A binder for this site on the AlpA family phage regulatory protein of Bradyrhizobium faced a mixed chemical problem. The surface set a greasy leucine among acidic and basic side chains, with glycines and loops leaving stretches of backbone exposed. Covering the nonpolar parts meant also finding partners for the polar groups that would lose their water.

The target sequence: MLEMDDTRKGPRRMLRIEQVLELVPVGRTTLMRMIERKEFPSGHFISPNKRVWYEDEIELWQGSLPAESRRKKSAQRRAKAGQLR

The starting antibody Fv: VH: EVQLQESGPSLVKPSQTLSLTCSVTGDSVTGQYWSWIRKFPGNKLEYMGYIAKSGRTNYHPSLKSRISITRDTSKNQYYLQLNSVTTEDTATYYCASILGEVWGAGTTVTVSS VL: DIVLTQSPATLSVTPGDSVSLSCRASQSIIDYLHWYQQKSHESPRLLIKYADALESGIPSRFSGSGSGTDFTLSINSVETEDFGMYFCQQIVQLPFTFGGGTKLEIK

The two are predicted to dock like this:
């Protein structure tokens, strides 16, 4: 359950990778590659073996334009290819 | 292509409410997260807050008692309301996508008697 | 608040020079740092995301590096259109603070 009141005072909600994967429906390996490529936030280690993300970090990523920009570029490349036909 | 354009008054008196509009074209105001950022005299930038796809907002802690960010889906616009302004709120105000991918042209607001 | 300190405040160079701009954070922000360019009479333009990821459409002469507290924006072979202000911004937590800027100007 990931509905948060952004006006709420107090500590930020932390999500473990399993909870992140519920919000971002990709495979675990894919998510790790996205992190390596800076296509997804790096997250925070609260211990050597525990990586977490603040829920607002995931929201920020979901609301960013890079996915829309990449889709536009792909559409432009496909349109150019079609023009060559 | 997403384009953003600010509109509103250029002069506001102290203690009044500053109200600005951001017109969004090329995307839906509910399809992305949208923000307000301001630049003070002397080139200091301040991130004021954002409105999420769901309509939830998140504000700079120092502004949260007097800021409101809202939207109107039918006009494809989102808004800034800043209450009880002082001369310290004199700045150029920008609307922008949440991580600064696209910015409006900016509108300069002077708070003066 | 997380303070970002940019240095130098002004950097005077000749087109063709290669330059580096510094942004230093008061606490670790991991790689949650964006770089922006703002030319005279224009709005800011995103250059670099997450310390080192070049934004789509930005020339490859721009690059970013660093993590933790020390970050660098590099411009290889400055072109005349590169002169203007450069800002860093942390996005790890509100308020998403900006650095004070570096002015890149023609020598």
């Amino acid at each position: 359950m990931l509905e948060m009141d952004d006006t709420r005072k107090g500590p930020r909600r932390m999500l473990r990778i399993e909870q992140v994967l519920e919000l971002v429906p990709v495979g675990r390996t894919t998510l790790m590659r996205m992190i390596e490529r800076k296509e997804f936030p790096s997250g925070h280690f609260i211990s050597p073996n525990k990586r977490v993300w603040y829920e607002d970090e995931i929201e920020l990523w979901q609301g960013s334009l890079p996915a829309e920009s990449r889709r536009k570029k792909s559409a432009q490349r496909r349109a150019k290819a079609g023009q060559l036909r | 292509e997403v384009q953003l354009q600010e509109s509103g008054p250029s002069l506001v008196k102290p203690s009044q409410t500053l109200s600005l509009t951001c017109s969004v074209t090329g995307d839906s105001v509910t399809g992305q997260y949208w923000s307000w950022i301001r630049k003070f005299p002397g080139n200091k930038l301040e991130y004021m807050g954002y409105i999420a796809k769901s309509g939830r907002t998140n504000y700079h802690p120092s502004l949260k008692s007097r800021i409101s960010i809202t939207r109107d889906t039918s006009k494809n616009q989102y808004y800034l309301q800043l209450n009880s302004v002082t001369t310290e709120d004199t700045a150029t105000y920008y609307c922008a996508s949440i991580l600064g991918e696209v910015w409006g042209a900016g509108t300069t607001v002077t708070v003066s008697s | 608040d997380i303070v970002l300190t940019q240095s130098p405040a002004t950097l005077s160079v000749t087109p063709g020079d290669s330059v580096s701009l510094s942004c230093r954070a008061s606490q670790s922000i991991i790689d949650y740092l964006h770089w922006y360019q703002q030319k005279s009479h224009e709005s800011p333009r995103l250059l670099i995301k997450y310390a080192d990821a070049l934004e789509s459409g930005i020339p490859s002469r721009f690059s970013g590096s660093g993590s933790g507290t020390d970050f660098t924006l590099s411009i290889n072979s400055v072109e005349t259109e590169d002169f203007g202000m450069y800002f860093c911004q942390q996005i790890v937590q509100l308020p998403f603070t900006f650095g004070g800027g570096t002015k890149l100007e023609i020598k």

Nothing was measured in a laboratory: every structure was computed, and each effect was judged from the predicted interface. Numbering runs sequentially along each chain. Antibody residues are marked heavy or light, and residues without that mark belong to the target.

## Step 1: heavy 98

Mutating heavy isoleucine 98 to valine was expected to leave affinity intact. In CDR-H3, the isoleucine had rested against the target's Leu60 and Ser64. Valine, one carbon shorter, reached only Ser64, and light Tyr32 also slipped off Ser42. These losses carried no evident cost, but without a gain the starting design remained the best design so far.

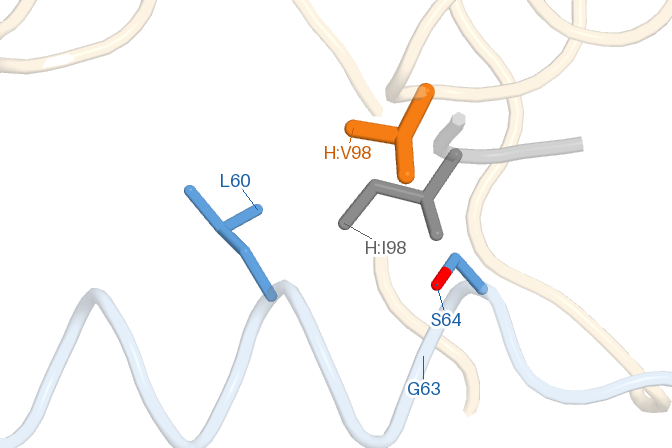
Heavy isoleucine 98 to valine beside Leu60, Gly63 and Ser64, with the old side chain gray, the new one orange and target residues blue. These views use one predicted model apiece and draw its polar contacts as dashes; the text follows the consensus of the predictions, so the two can differ.

## Step 2: heavy 56

Following mutation of heavy arginine 56 to tryptophan, the antibody was predicted to bind far more weakly. The CDR-H2 arginine had formed a salt bridge with the target's Glu59, which a neutral indole could not replace. The variant found no reliable placement, so lost charge and added bulk both remained possible causes. Arginine stayed.

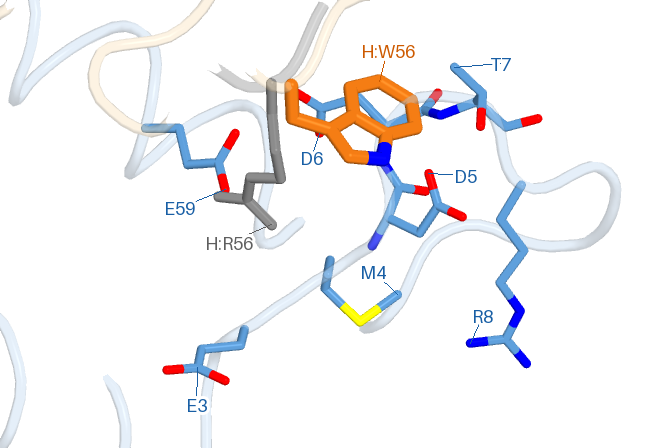
Heavy arginine 56 to tryptophan, overlaid on the earlier pose near Glu59 and target residues Glu3 to Arg8.

## Step 3: light 30

Light isoleucine 30 to leucine seemed, in the model, to preserve affinity. Both isomers lay against the target's His44 from CDR-L1, although light Tyr32 lost its contact with Ser42. The branching of this side chain apparently mattered little, and the mutation was not kept.

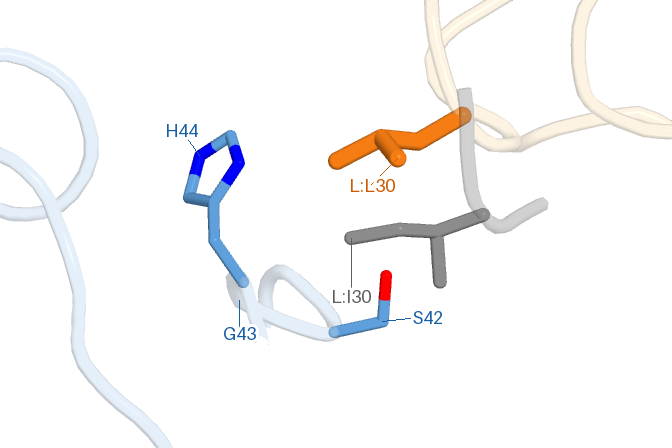
Light isoleucine 30 to leucine beside Ser42, Gly43 and His44.

## Step 4: light 92

Light valine 92 to glutamine sharply weakened predicted binding and was discarded. This CDR-L3 residue had hydrogen-bonded to the target's Arg12 through its backbone, and the variant could not be docked with confidence. Since glutamine has the same backbone, that contact did not explain the result. Perhaps the longer, polar side chain crowded the site or unsettled the loop.

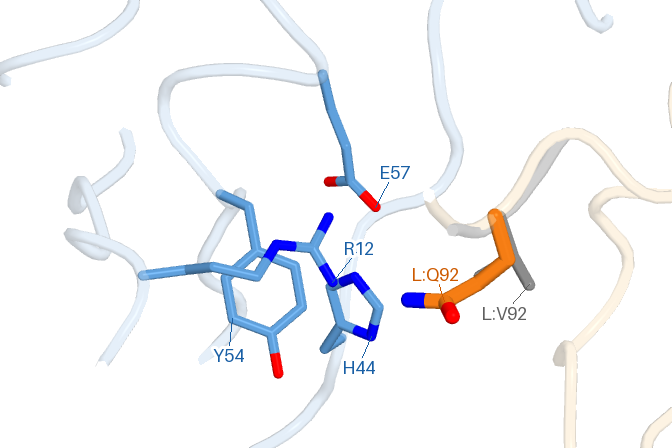
Light valine 92 to glutamine near Arg12, His44, Tyr54 and Glu57.

## Step 5: heavy 56

Heavy arginine 56 to phenylalanine was expected to lower affinity greatly. Again the partner for Glu59 was removed, and again no convincing complex emerged. With two aromatic rings of different size faring alike, the missing positive charge was the simplest explanation, though arginine's flexibility might also have counted. Arginine was retained.

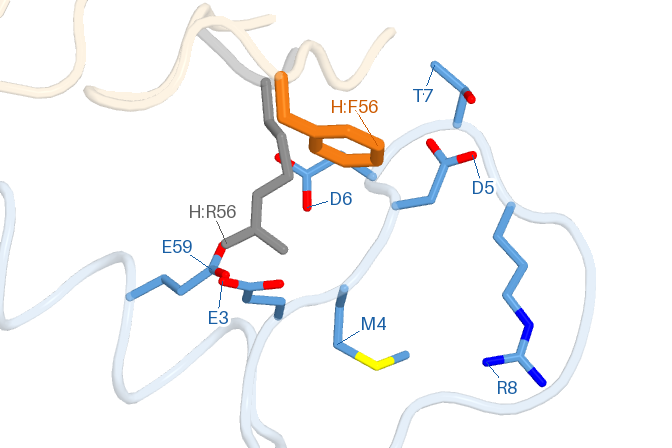
Heavy arginine 56 to phenylalanine, overlaid on the earlier pose near Glu59 and target residues Glu3 to Arg8.

## Step 6: light 96

With light phenylalanine 96 mutated to tyrosine, the antibody was modelled to bind about as strongly as before. Either CDR-L3 ring covered the target's Leu60, and the added hydroxyl made no new bond to the target. Light Ile91 now reached Leu60 too, while heavy Lys53 lost its hydrogen bond to the Gln62 backbone and light Tyr32 left Ser42. The changes seemed to cancel, and phenylalanine stayed.

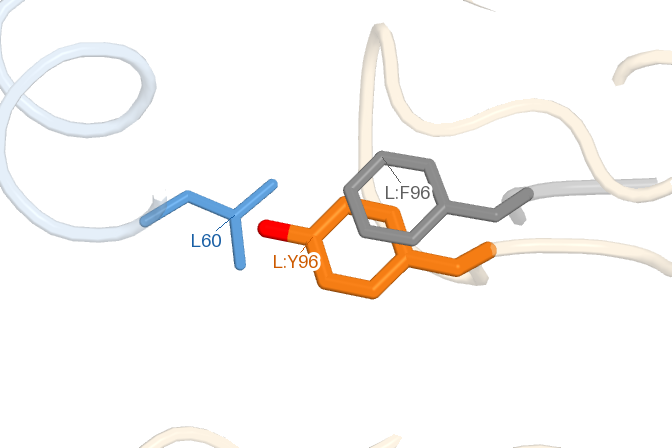
Light phenylalanine 96 to tyrosine beside Leu60.

## Step 7: heavy 33 and light 30

Heavy tyrosine 33 to histidine, together with light isoleucine 30 to threonine, appeared to enhance predicted affinity. The CDR-H1 tyrosine had simply leaned on the target's Glu59 and Gly63. Histidine kept those contacts and, in a shifted pose, added a hydrogen bond to Glu59 and a backbone-to-backbone bond with Gly63. Light Thr30 only grazed Gly43 and His44, where isoleucine had sat against His44.

A compact ring able to hydrogen-bond plausibly suited this face of the helix, where glycine allowed close approach, but neither mutation could be credited alone. Both were carried forward in the new best design so far.

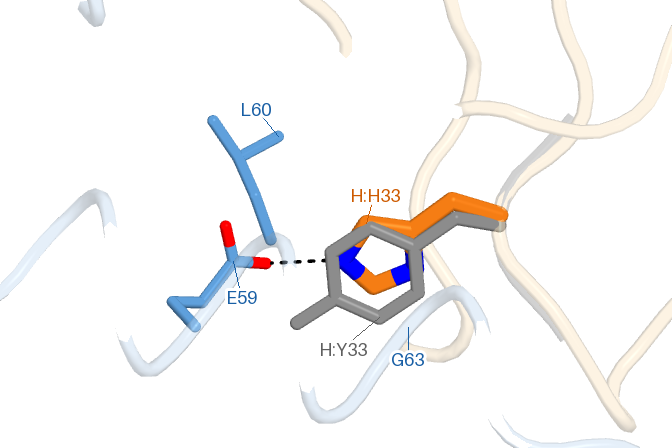
Heavy tyrosine 33 to histidine beside Glu59, Leu60 and Gly63.

## Step 8: heavy 26 and 53

Heavy glycine 26 to lysine and heavy lysine 53 to tryptophan together left predicted binding essentially unchanged. The glycine had brushed the target's Glu68, yet lysine found no lasting partner. In CDR-H2, heavy Lys53 had bonded to the Gln62 backbone and lain against Gly63, which tryptophan only skimmed. Heavy His33 also lost its packing against Glu59, and heavy Tyr50 left Leu60. These contacts appeared dispensable in this setting. Neither mutation was kept.

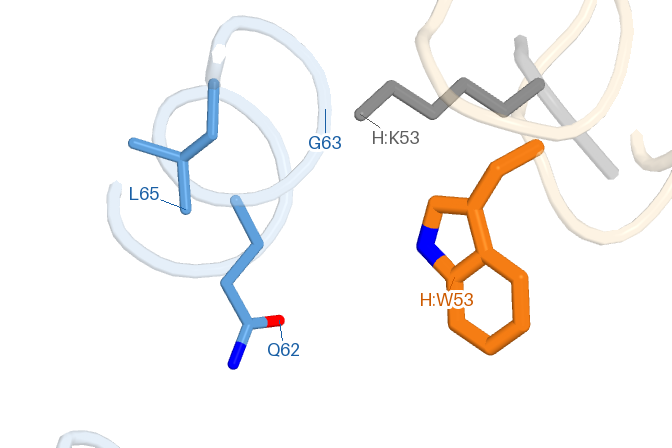
Heavy lysine 53 to tryptophan near Gln62, Gly63 and Leu65.

## Step 9: heavy 33 and light 32

Heavy histidine 33 to arginine, combined with light tyrosine 32 to tryptophan, was expected to lower affinity severely. The histidine had engaged Glu59 and Gly63. The CDR-L1 tyrosine had nestled among the target's Pro41, His44 and Glu57, hydrogen-bonding to Glu57 and the Gly43 backbone. No trustworthy pose remained. Arginine might have been too long, or tryptophan too broad and short of a hydroxyl, but the pair could not be separated. Both were dropped.

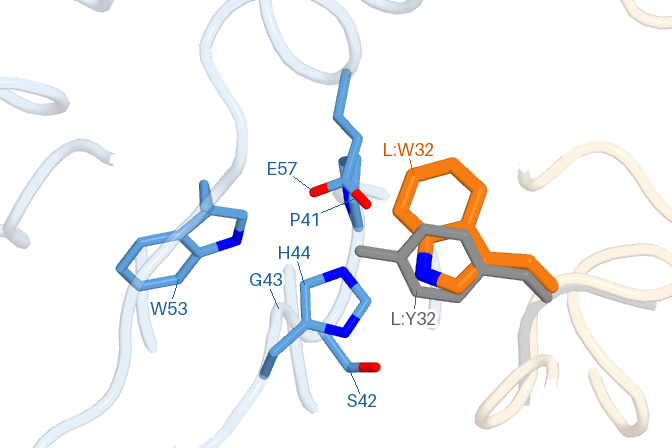
Light tyrosine 32 to tryptophan, overlaid on the earlier pose near Pro41, Gly43, His44 and Glu57.

## Step 10: heavy 32

After heavy glutamine 32 was mutated to lysine, the antibody was predicted to bind about as well as before. The CDR-H1 glutamine had rested on the target's Pro66, whereas lysine hydrogen-bonded to the Leu65 backbone. The exchange was apparently even, perhaps because such a bond largely replaced one to water. Glutamine stayed.

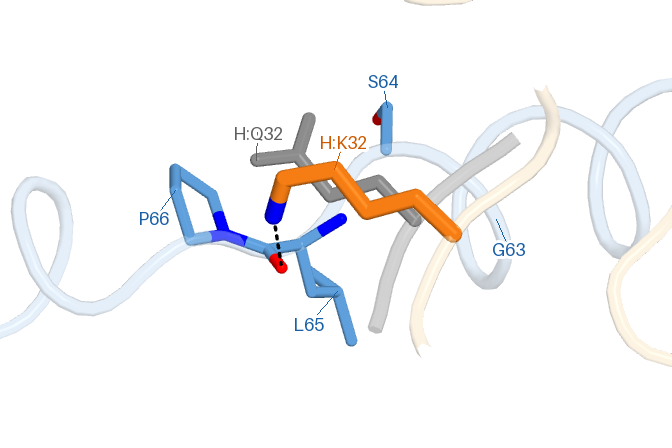
Heavy glutamine 32 to lysine beside Ser64, Leu65 and Pro66.

## Step 11: heavy 52 and light 30

Heavy alanine 52 to proline, with light threonine 30 back to isoleucine, seemed to diminish computed affinity. The CDR-H2 proline pressed on Glu59, which alanine had hardly reached, and isoleucine regained its contact with His44. However, the pose moved. Heavy His33 lost its hydrogen bond to Glu59 and traded its backbone pairing with Gly63 for a different bond to that backbone. Heavy Lys53 released Gln62, and although heavy Thr57 gained a backbone bond to Asp6, heavy Arg56 approached the like-charged Arg8.

The rearrangement probably outweighed the extra packing, though either mutation could have caused it. Neither was kept.

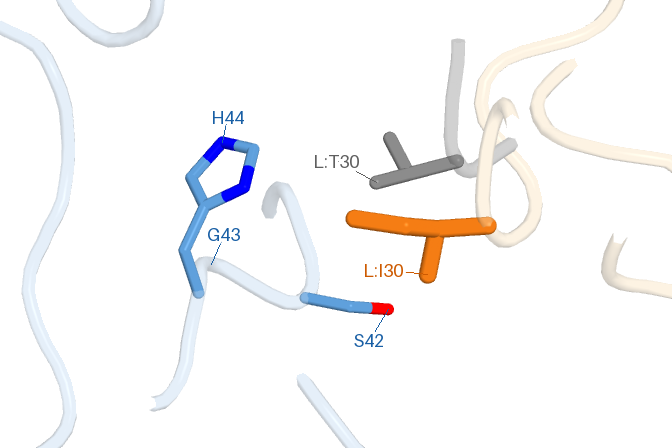
Light threonine 30 to isoleucine beside Ser42, Gly43 and His44.

## Step 12: light 53

Light alanine 53 to leucine greatly weakened modelled binding. The alanine's methyl group in CDR-L2 had touched the target's Lys38, which also formed salt bridges with light Asp31 and light Asp52 in the starting design. The variant had no dependable binding position. Leucine probably needed more room than this corner offered, so alanine remained.

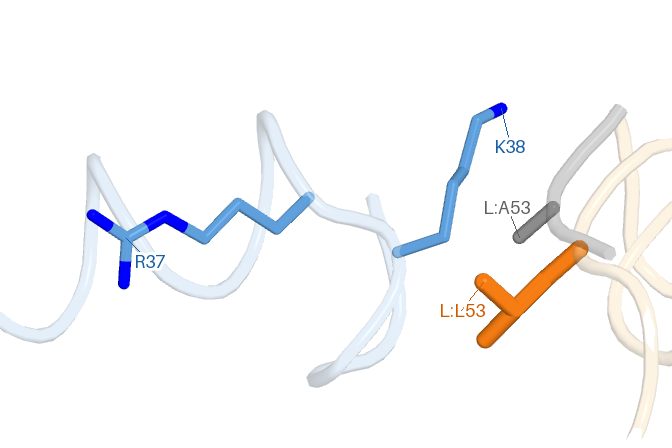
Light alanine 53 to leucine beside Arg37 and Lys38.

## Step 13: heavy 101

Heavy glutamate 101 to alanine was expected to raise affinity. This CDR-H3 glutamate had bonded to the target's Leu65 backbone at the start, but by now only grazed Ser64. Alanine made no persistent contact, and heavy Lys53 lost its hold on Gln62 and Gly63, so the contacts did not account for the gain. Removing a charge with no partner on the target might have helped. The variant became the best design so far.

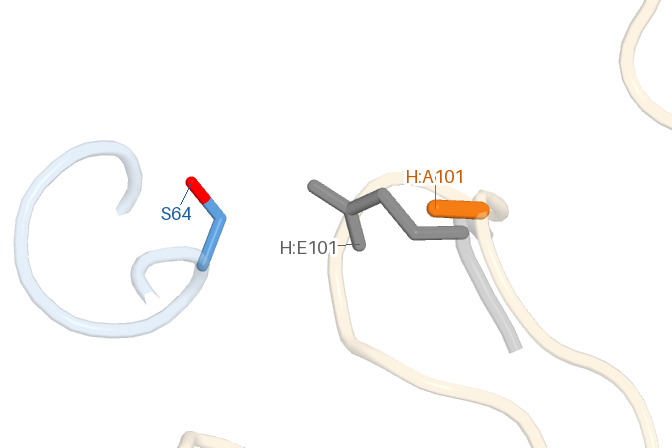
Heavy glutamate 101 to alanine near Ser64.

## Step 14: heavy 26

Following heavy glycine 26 to aspartate, predicted binding was about as strong as before. Neither residue held a stable contact with the target. As with lysine earlier, a charge at this edge of CDR-H1 seemed to find nothing to pair with, and glycine stayed.

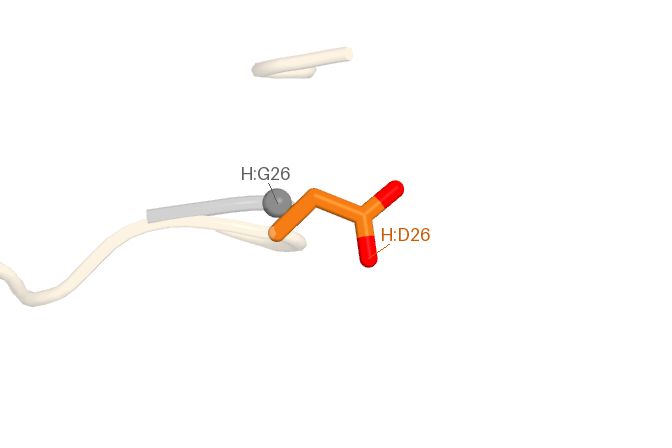
Heavy glycine 26 to aspartate, with the old binder overlaid on the new pose and no target residue near enough to draw.

## Step 15: heavy 98

Heavy isoleucine 98 to valine appeared to enhance affinity in the prediction. This time valine kept both of isoleucine's contacts, with Leu60 and Ser64. Heavy Leu99 also gained contact with Leu60, and heavy Lys53 returned to Gly63. The shorter side chain might have let CDR-H3 settle closer to the helix. The same mutation had been neutral in step 1, so its value evidently depended on the intervening changes. It joined the best design so far.

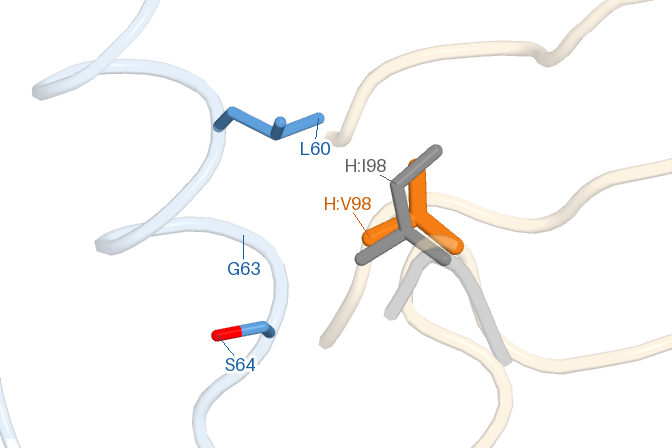
Heavy isoleucine 98 to valine beside Leu60, Gly63 and Ser64.

## Step 16: light 50

Light tyrosine 50 to alanine weakened predicted binding. The CDR-L2 tyrosine had spanned the target's Lys38 and Pro41. Alanine still touched Lys38 and kept the backbone hydrogen bond to it, but could not reach Pro41. Aromatic rings fit well against proline, and losing that cover was the likely cost. Tyrosine was retained.

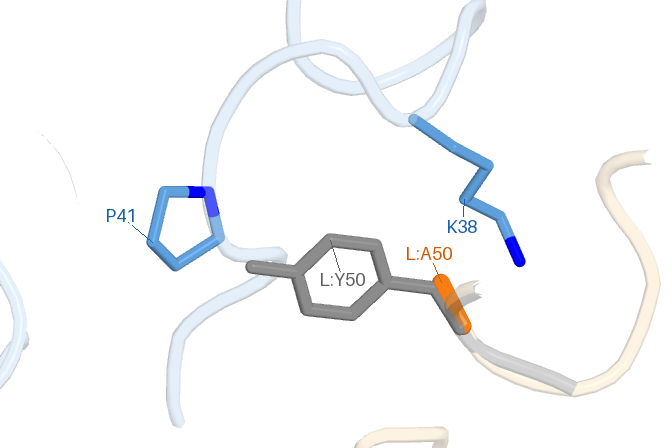
Light tyrosine 50 to alanine beside Lys38 and Pro41.

## Step 17: heavy 33

Heavy histidine 33 to leucine was expected to lower affinity. Leucine lay against Glu59, Leu60 and Gly63 and preserved the backbone pairing with Gly63, but could not make histidine's hydrogen bond, which by now went to the Glu59 backbone. Heavy Gln32, heavy Lys53 and heavy Val98 also lost contact with Leu65, Gly63 and Ser64, respectively. Nonpolar packing alone seemed insufficient here, and histidine stayed.

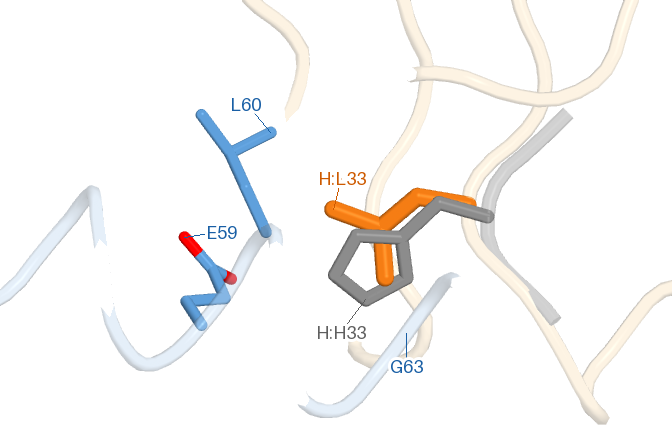
Heavy histidine 33 to leucine beside Glu59, Leu60 and Gly63.

## Step 18: heavy 59 and light 96

With heavy tyrosine 59 mutated to tryptophan and light phenylalanine 96 to tyrosine, the antibody was predicted to bind more weakly. The CDR-H2 tyrosine had made no regular contact, whereas tryptophan reached the target's Met4. Light Tyr96 still covered Leu60, and the pose shifted. Reaching for the N-terminal loop might have disturbed the main interface, but light Tyr96 had proved neutral only in an earlier design, so the cause stayed uncertain. Both were discarded.

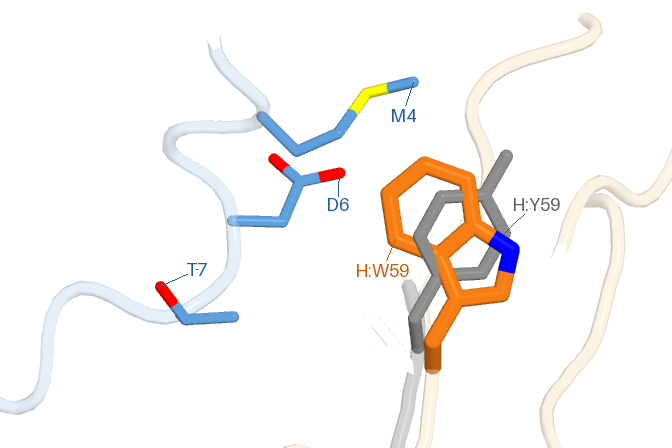
Heavy tyrosine 59 to tryptophan near Met4, Asp6 and Thr7.

## The final design and its site

The best design overall came from step 15 and carried heavy His33, heavy Val98, heavy Ala101 and light Thr30. It was predicted to bind far better than the start, though confidence in its interface was only moderate.

Its sequence: VH: EVQLQESGPSLVKPSQTLSLTCSVTGDSVTGQHWSWIRKFPGNKLEYMGYIAKSGRTNYHPSLKSRISITRDTSKNQYYLQLNSVTTEDTATYYCASVLGAVWGAGTTVTVSS VL: DIVLTQSPATLSVTPGDSVSLSCRASQSITDYLHWYQQKSHESPRLLIKYADALESGIPSRFSGSGSGTDFTLSINSVETEDFGMYFCQQIVQLPFTFGGGTKLEIK

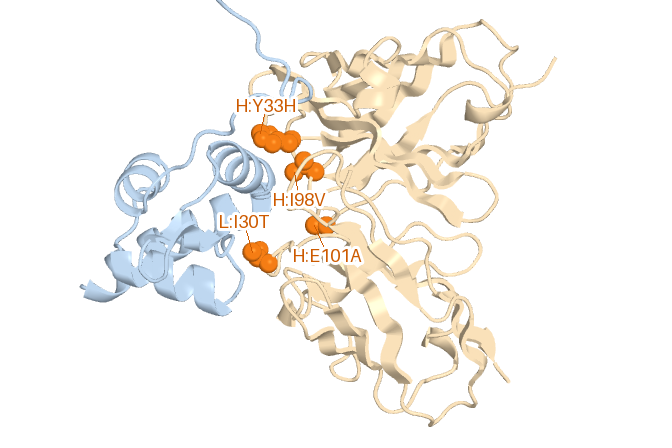
The final complex, with the target pale blue, the binder pale orange and side chains that differ from the start as orange spheres.

On the target helix bearing Glu59, Leu60, Gly63 and Ser64, the predictions favored a close fit with selected polar partners. Heavy Val98, heavy Leu99, heavy Tyr50 and light Phe96 supplied aliphatic and aromatic cover for Leu60. Glu59 was best served by positive heavy Arg56 and by a compact hydrogen-bonding ring at heavy 33, whose backbone also paired with Gly63. Farther along, heavy Asp27 formed a salt bridge with Arg70, a contact no mutation tested.

On the light chain side, the favored design flanked the target's Lys38 with two aspartates and small light Ala53, and laid aromatic light Tyr50 across Lys38 and Pro41. It kept light Tyr32 bonded to Glu57 and Gly43, and compact light Val92 by Arg12.

The predictions argued against aromatics at heavy 56, leucine at heavy 33 or light 53, glutamine at light 92, removing the ring at light 50, and keeping an idle glutamate at heavy 101. Charges added at heavy 26 or 32 brought no predicted gain. Overall they favored smaller side chains at heavy 33, 98 and 101, with the charge pairs and aromatic cover around them left in place.